Changing a helical minibinder against a DUF5666 domain-containing protein

A histidine stands out at this site on a DUF5666 domain-containing protein: set on a strand beside valines and phenylalanines, it offers both a ring to lean on and nitrogens for hydrogen bonds. All structures and binding effects here are computed, and none has been checked by experiment.

Target sequence: MSIHYKLGVLCAAMALSGASFAQTPDVKPERIRGDIVSFKGEMLTVHRNSGDTVSINVKPAVGVSAFKPAKLSDVRVGSYVGTPALTGSDGKLTATSMIVFPEAARGTAEGHFAYDFGPNSSMTNANVVSMVTGASGQELHLSYKGGASTVTVPKSVPVVTPVPASKTDLTTGKKVFVVVTPGAKGVYDAHVLFVEKDGMAPQF

Starting binder, 76 residues: DRDERYEIVIFIISIYIMGMEPALDDHPDLAREVLRILDDFQERGPRDPRRPSDEEIEELAREVFERMQAILARAR

This is the structural model for those sequences.
Amino acid sequence: MSIHYKLGVLCAAMALSGASFAQTPDVKPERIRGDIVSFKGEMLTVHRNSGDTVSINVKPAVGVSAFKPAKLSDVRVGSYVGTPALTGSDGKLTATSMIVFPEAARGTAEGHFAYDFGPNSSMTNANVVSMVTGASGQELHLSYKGGASTVTVPKSVPVVTPVPASKTDLTTGKKVFVVVTPGAKGVYDAHVLFVEKDGMAPQF
Amino acid sequence: DRDERYEIVIFIISIYIMGMEPALDDHPDLAREVLRILDDFQERGPRDPRRPSDEEIEELAREVFERMQAILARAR
Repeated sequence: MSIHYKLGVLCAAMALSGASFAQTPDVKPERIRGDIVSFKGEMLTVHRNSGDTVSINVKPAVGVSAFKPAKLSDVRVGSYVGTPALTGSDGKLTATSMIVFPEAARGTAEGHFAYDFGPNSSMTNANVVSMVTGASGQELHLSYKGGASTVTVPKSVPVVTPVPASKTDLTTGKKVFVVVTPGAKGVYDAHVLFVEKDGMAPQF
Repeated sequence: DRDERYEIVIFIISIYIMGMEPALDDHPDLAREVLRILDDFQERGPRDPRRPSDEEIEELAREVFERMQAILARAR
């Protein structure tokens, strides 16, 4: 039975290996951040933080995710975490949130990268090697393949973990983060969708 | 709604797509390949009524991680 399950999933992926018929390569995925105007049928309408309003098609199979609070005490030496951060004028990294990854997701997108969250923003996905109390809160010493970073995590910063959500969470006024590609007639197609739930906004 | 059996796999692929890996930001063709994998997993979850064990999910997550690493290697 498990063989049929894995073969069914993998066979679909193998069929897609005919990617030589892929569309023009200069269109890349976009990240949309904003507030939900409406969700009706498959159409999600979002007022982007940039000021305009866009339409996004959310096919039935596209799932909805959210974040829930976790405690900084859930972050231990050996944990795998993601932390968006801003670089201050002193060159130090200060987290805007801390995402605790499930163990099965260890190693996902490991590294330290520039990010589009704001000016001088970065994302670090890494292993926690030590934690030290500093003047501005906890300091995390993070290790990833090819490097290390030290990140200050103030007590006021959300510590979160991903959880499933549903299409019923897509209500007017909620904050949303959507990864999209251009679709037909100026409508985007959604691929990744995180929504505000229980007062916790998407942390991307 | 998405079947919980695929949550870890979908989360792994989603993290790569959310732009946490700069190699994918610089290679939109590879990012689209990752998106197709994600879409397929999301479509397949509703079609398979069998609930996999935790061990089967962990093995699938490892296989997906290895596929993502192979895609990233093509970007380097």

The binder's second helix meets that histidine, target His191, while its first helix covers a hydrophobic patch around target Phe101, Phe194 and Phe204. Changes are always in the binder, and each mutant is compared with its parent, the best design so far.

1. Binder Glu7 touches target Pro164, while binder Glu56 has no lasting contact. What does E7K+E56F do? Prediction: it binds worse. The binder shifts, Lys7 leaves the proline, and the first helix loses contacts with target Phe101, Ala109 and Val192. That loosening may be the cost, though either change could cause it.

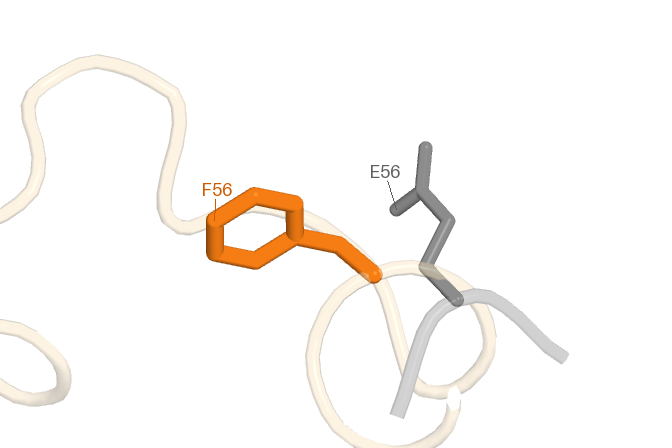
E56F, with the old binder laid onto the new pose, the old side chain gray and the new orange; target residues, otherwise blue, are too distant to draw. The close-ups each come from a single predicted structure, whose polar contacts are dashed; the description keeps to bonds found in a majority of the models.

2. What about E7L+F41S, which puts leucine beside target Pro164 and replaces a binder phenylalanine outside the interface? Prediction: probably worse binding. Binder Leu7 keeps the proline contact, but the pose moves and binder Ile15 leaves target Thr108. Removing binder Phe41 might disturb packing between the helices.

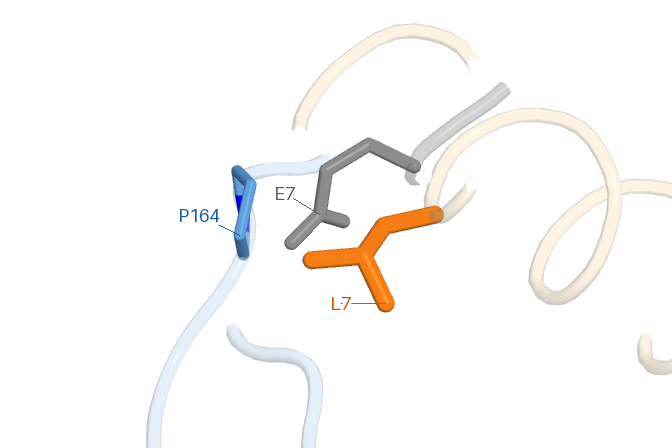
E7L beside target Pro164.

3. Binder Phe11 nestles among target Phe101, Pro102, Ala105 and Pro162; binder Asp25 grazes target Lys28, and binder Ala31 meets target Pro29. How does F11L+D25E+A31P fare? Prediction: it binds far worse. No reliable placement emerges. Losing the ring could leave a gap, and proline could distort the second helix.

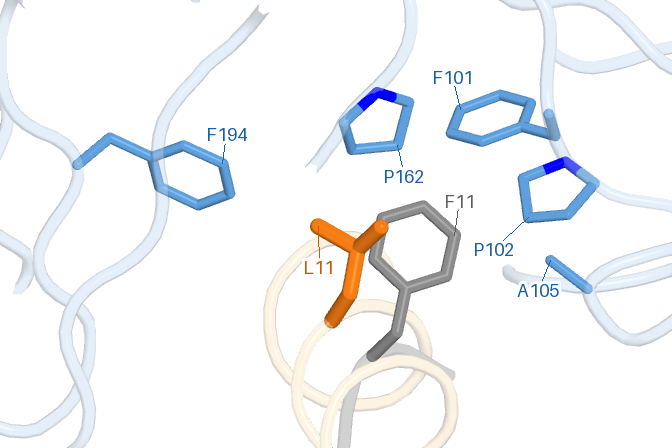
F11L with target Phe101, Pro102, Ala105, Pro162 and Phe194.

4. In E21V+L38I+D48E, only binder Leu38 starts with a steady partner, target His191. What follows? Prediction: binding is about the same. Binder Val21 reaches target Phe113 and binder Ile38 meets target Val192, while the first helix loses contacts with target Phe101 and Val192. Gains and losses may cancel, and the parent stays.

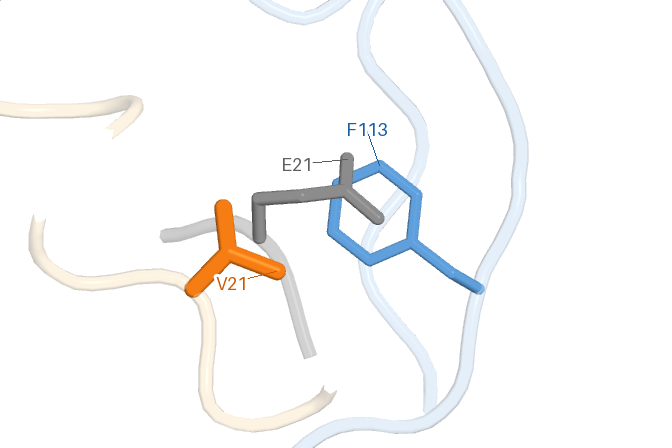
E21V near target Phe113, with the old binder laid onto the new pose.

5. Neither binder Pro52, in a loop, nor Leu60, in its third helix, holds the target. Does P52E+L60I matter? Prediction: binding is essentially unchanged. Both new side chains remain off the interface, which may explain the tolerance despite a shifted pose.

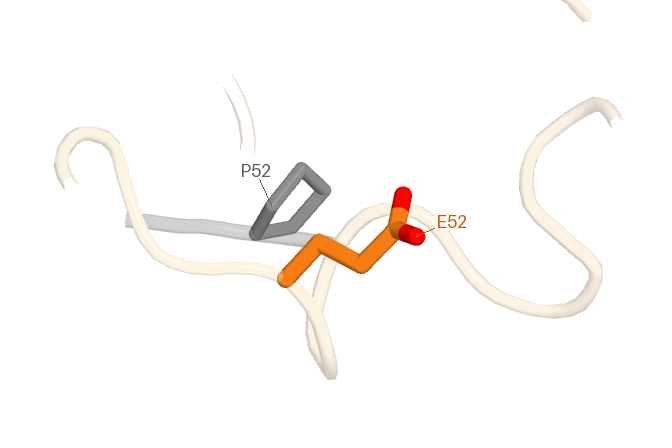
P52E, with the old binder laid onto the new pose and no target residue close enough to draw.

6. Binder Arg32 touches target Val27 and hydrogen-bonds to the backbone of target Thr24. What comes of R32Q+E56V+E59R, whose other changes lie outside the interface? Prediction: much the same binding. Binder Gln32 bonds to the backbone of target Pro25 and Val27, plausibly an even trade. The parent is retained.

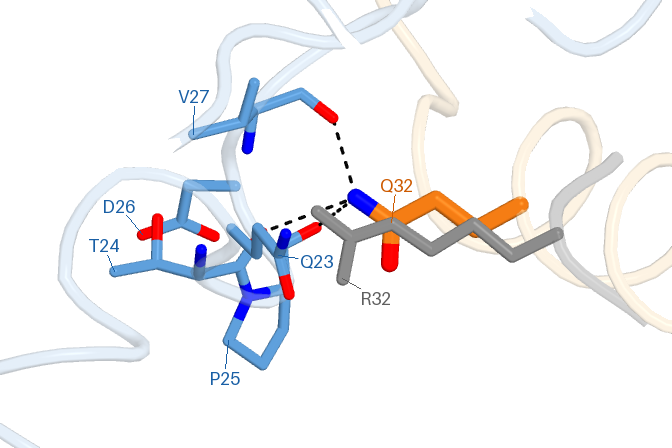
R32Q alongside target Gln23 through Val27.

7. Binder Pro28 rests against target Asp26 and Lys28, and binder Leu38 against target His191. What happens with P28V+L38Y? Prediction: binding is far worse. The model finds no dependable pose. Tyrosine may be too bulky where isoleucine is tolerated, or the proline may help shape the second helix.

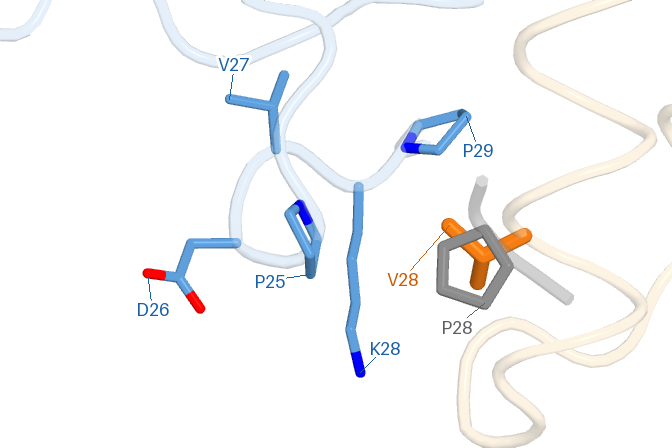
P28V alongside target Pro25 through Pro29.

8. P28F+L35Q+R67I replaces that same proline, binder Leu35 on target Pro29 and His191, and binder Arg67, which lacks a partner. What should we expect? Prediction: this mutant binds far worse. Its placement is uncertain. Losing binder Pro28 is again a suspect, but so is making a hydrophobic contact polar.

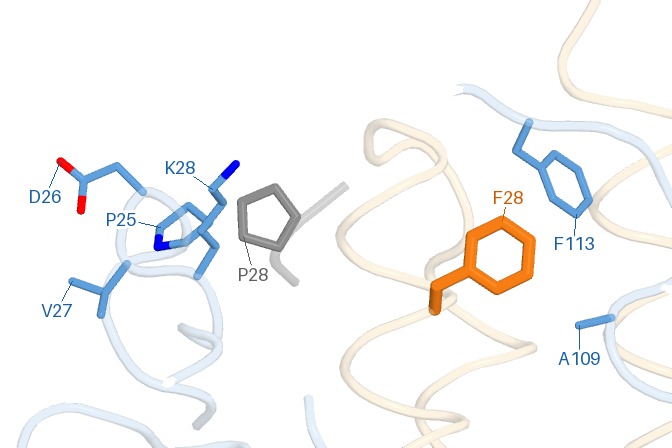
P28F laid onto the parent's pose, near target Asp26, Lys28, Ala109 and Phe113.

9. Binder Glu21 and Asp40 make no persistent target contact. How does E21K+D40L compare? Prediction: it binds worse. Binder Lys21 lies against target Arg31, and the binder shifts, losing contacts with target Thr108, Phe113 and Val192, although its Phe11 gains others. Repulsion between the two positive side chains is a plausible contributor.

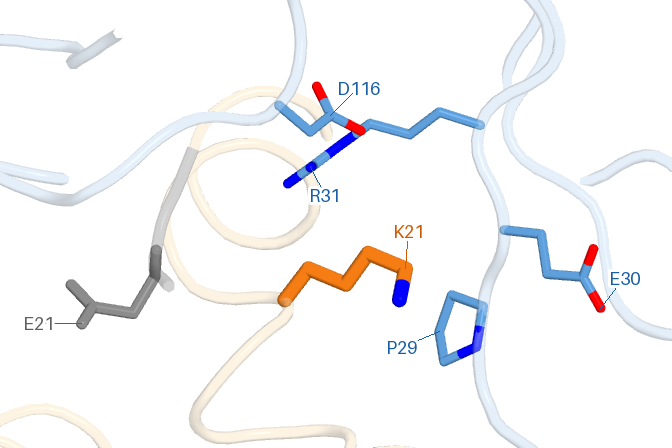
E21K near target Pro29, Glu30, Arg31 and Asp116, with the old binder laid onto the new pose.

10. F11V+R44D+R67V shrinks the binder ring beside target Phe101 and Pro162 and replaces two noncontacting arginines. Where does that lead? Prediction: to worse binding. In a shifted pose, binder Val11 touches target Pro162, Phe194 and Phe204 but not Phe101, Pro102 or Ala105. As with leucine, a smaller side chain may span this patch poorly, though neither is tested alone.

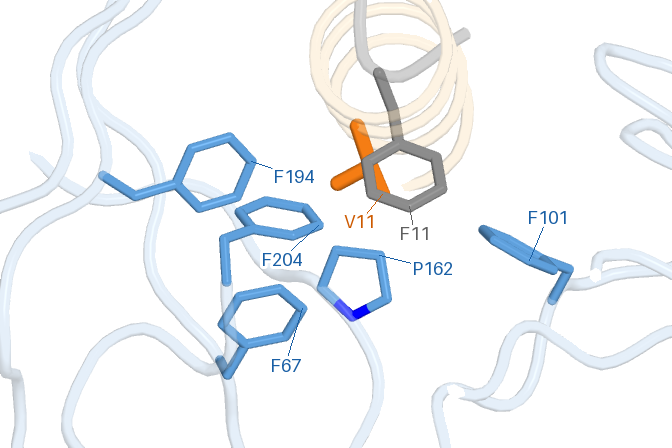
F11V among target Phe67, Phe101, Pro162, Phe194 and Phe204, with the old binder laid onto the new pose.

11. Binder Ile15 contacts target Phe101, Thr108 and Phe204, and binder Ala31 faces target Pro29. What is the effect of I15R+A31E? Prediction: far worse binding. No trustworthy pose remains. Both changes put charge against largely nonpolar surfaces, where shedding water is likely to be costly.

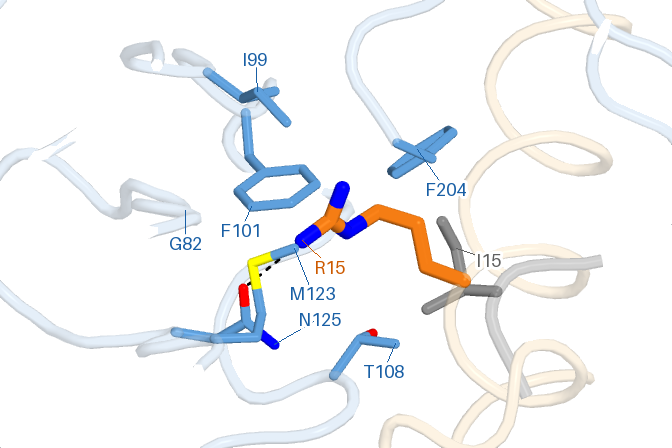
I15R among target Ile99, Phe101, Thr108, Met123 and Phe204.

12. Binder Tyr16 lies on target Thr108 and Ala109, while binder Leu35 bridges target Pro29 and His191. How does Y16D+L35S do? Prediction: it binds far worse. The binder cannot be placed with confidence, perhaps because small polar side chains remove packing from both helices at once.

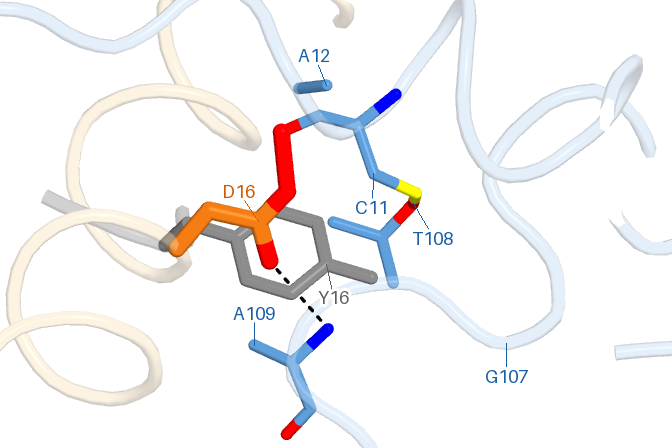
Y16D near target Gly107, Thr108 and Ala109.

13. Binder Glu7 touches target Pro164, whereas binder Gly19 and Pro46 have no regular partners. What does E7R+G19Y+P46Y bring? Prediction: it binds better, and becomes the parent. Binder Arg7 keeps the proline contact. Binder Tyr19 reaches target Ala109, Tyr115, Met123 and Asn125, and binder Tyr46 covers target Pro60 and Ala61. Engaging more surface probably helps, although no single change can take the credit.

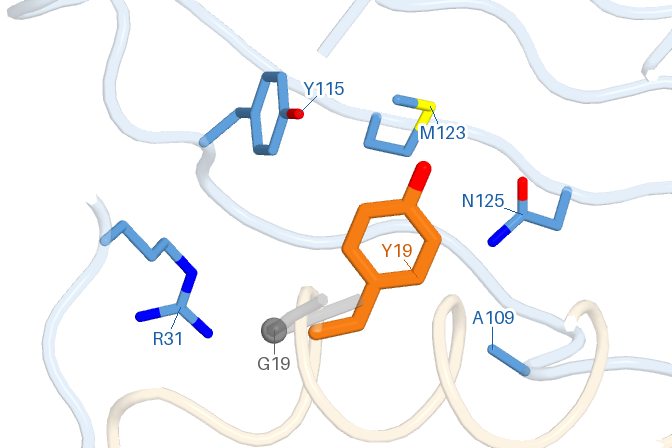
G19Y with target Arg31, Ala109, Tyr115, Met123 and Asn125.

14. In this parent, binder Tyr16 also hydrogen-bonds to the backbone of target Ala109, binder Glu21 sits near the like-charged target Asp116, and binder Leu35 still meets target Pro29 and His191. What of Y16I+E21Y+L35Y? Prediction: binding is far worse. Binder Ile16 only brushes target Ala109, binder Tyr21 finds no partner, and binder Tyr35 adds target Val179 and Thr181. That larger ring may push the binder out of position, since several first-helix contacts disappear.

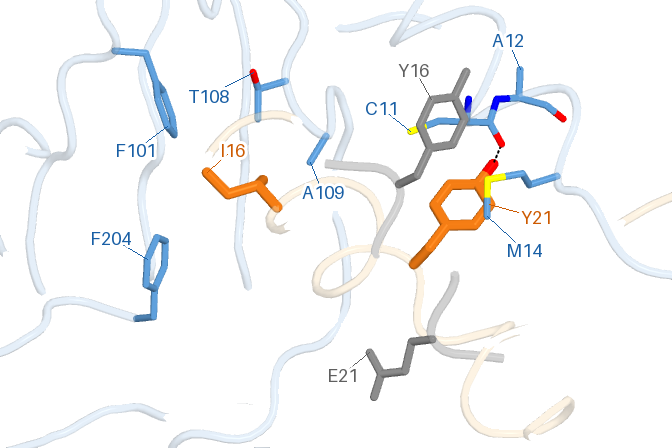
E21Y and Y16I with target Phe101, Thr108, Ala109 and Phe204, the old binder laid onto the new pose.

15. Binder Arg7 meets target Pro164, binder Tyr16 holds target Thr108 and Ala109, and binder Arg32 now just skims target Pro25 and Val27. Does R7L+Y16T+R32T move the balance? Prediction: binding stays about level, and the parent stands. Binder Thr16 makes scant contact, but binder Leu7 spreads over target Pro162 through Pro164, and binder Thr32 bonds to the backbone of target Val27. These gains may offset the missing ring.

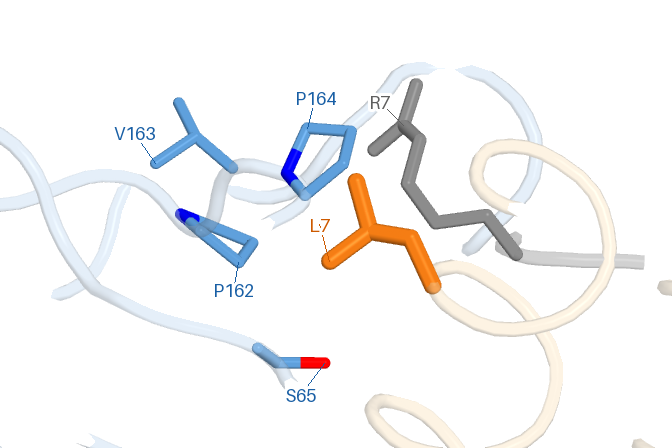
R7L with target Ser65, Pro162, Val163 and Pro164.

16. Y19Q+R32Q replaces the binder ring against target Ala109, Tyr115, Met123 and Asn125, along with that lightly engaged arginine. Which way does it go? Prediction: this mutant binds better and is carried forward. Binder Gln19 touches target Met123 and hydrogen-bonds to target Asn125; binder Gln32 touches target Asp26 and bonds to the backbone of target Val27. Binder Met18 also gains target Val192 and Phe194. An amide may suit this partly polar spot better than a ring. The unchanged result with R32Q in mutant 6 hints at Y19Q, but that was a different background.

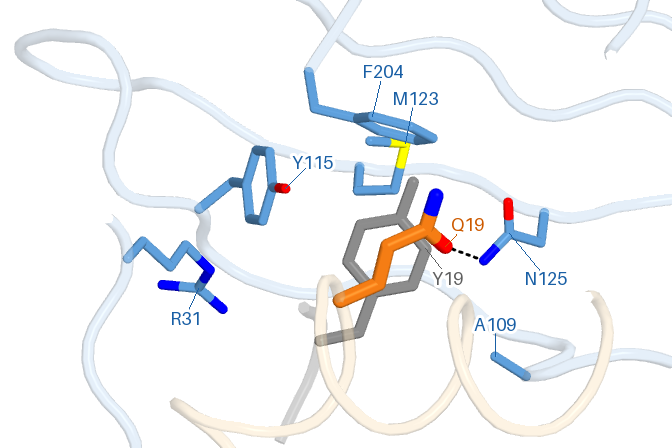
Y19Q with target Arg31, Tyr115, Met123, Asn125 and Phe204.

17. Binder Ala31 touches target Pro29, and binder Ile37 is off the interface. What happens when A31G+I37V trims one carbon from each? Prediction: binding is worse. Binder Gly31 loses the proline contact and the pose shifts. Glycine may cost both a snug methyl contact and some helix stability.

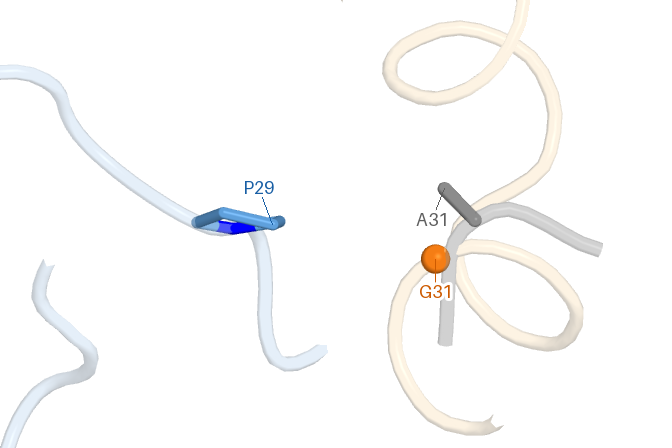
A31G beside target Pro29.

18. Binder Ile10 has no steady partner, while binder Tyr16 lies on target Thr108 and bonds to target Ala109. How does I10T+Y16R turn out? Prediction: it binds far worse. Binder Arg16 keeps only the threonine contact, binder Thr10 makes none, and the shifted first helix loses contacts with target Ala104, Ala105 and Phe113. Losing the tyrosine may hurt when nothing compensates, unlike in mutant 15, but I10T could also contribute.

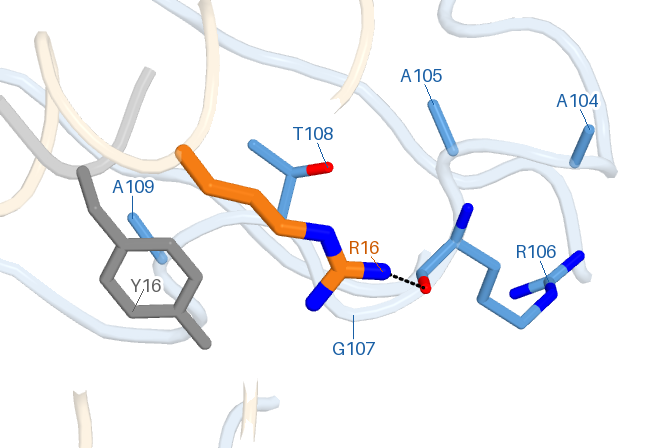
Y16R alongside target Ala104 through Ala109.

The best design is mutant 16, which carries E7R+G19Q+R32Q+P46Y relative to the start and is predicted to bind far better than the starting binder.

Final sequence: DRDERYRIVIFIISIYIMQMEPALDDHPDLAQEVLRILDDFQERGYRDPRRPSDEEIEELAREVFERMQAILARAR

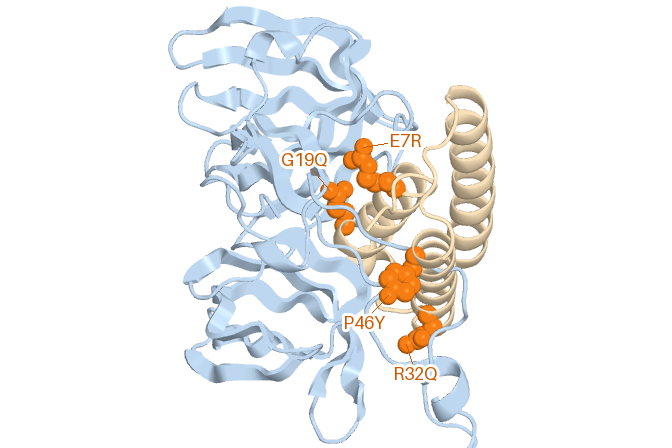
The whole final complex, target pale blue and binder pale orange, with side chains that differ from the start as orange spheres.

What does this target want? The predictions favor a hydrophobic first-helix face, with binder Phe11, Ile15 and Met18 covering target Phe101, Phe177, Val192, Phe194 and Phe204. Around it they favor polar partners: binder Tyr16 for the backbone of target Ala109, binder Gln19 for target Asn125, and binder Glu21, which in the final model forms a salt bridge with target Arg31. Binder position 7 can accommodate arginine or leucine.

On the second helix, they favor binder Pro28 and a small Ala31 against the target's Asp26 to Pro29 loop, with binder Gln32 bonding to its backbone. Target His191 is met by binder Leu35 and Leu38 and by hydrogen bonds from binder Asp39 and Gln42, while binder Tyr46 extends the interface to target Pro60.

Because the changes come in groups, the cautions are inferences. In the binder, the predictions discourage shrinking Phe11, charging position 15, putting a positive charge at 21, enlarging Leu38 to a ring, replacing Pro28, Ala31 or Leu35, and giving up Tyr16 without gaining contacts elsewhere.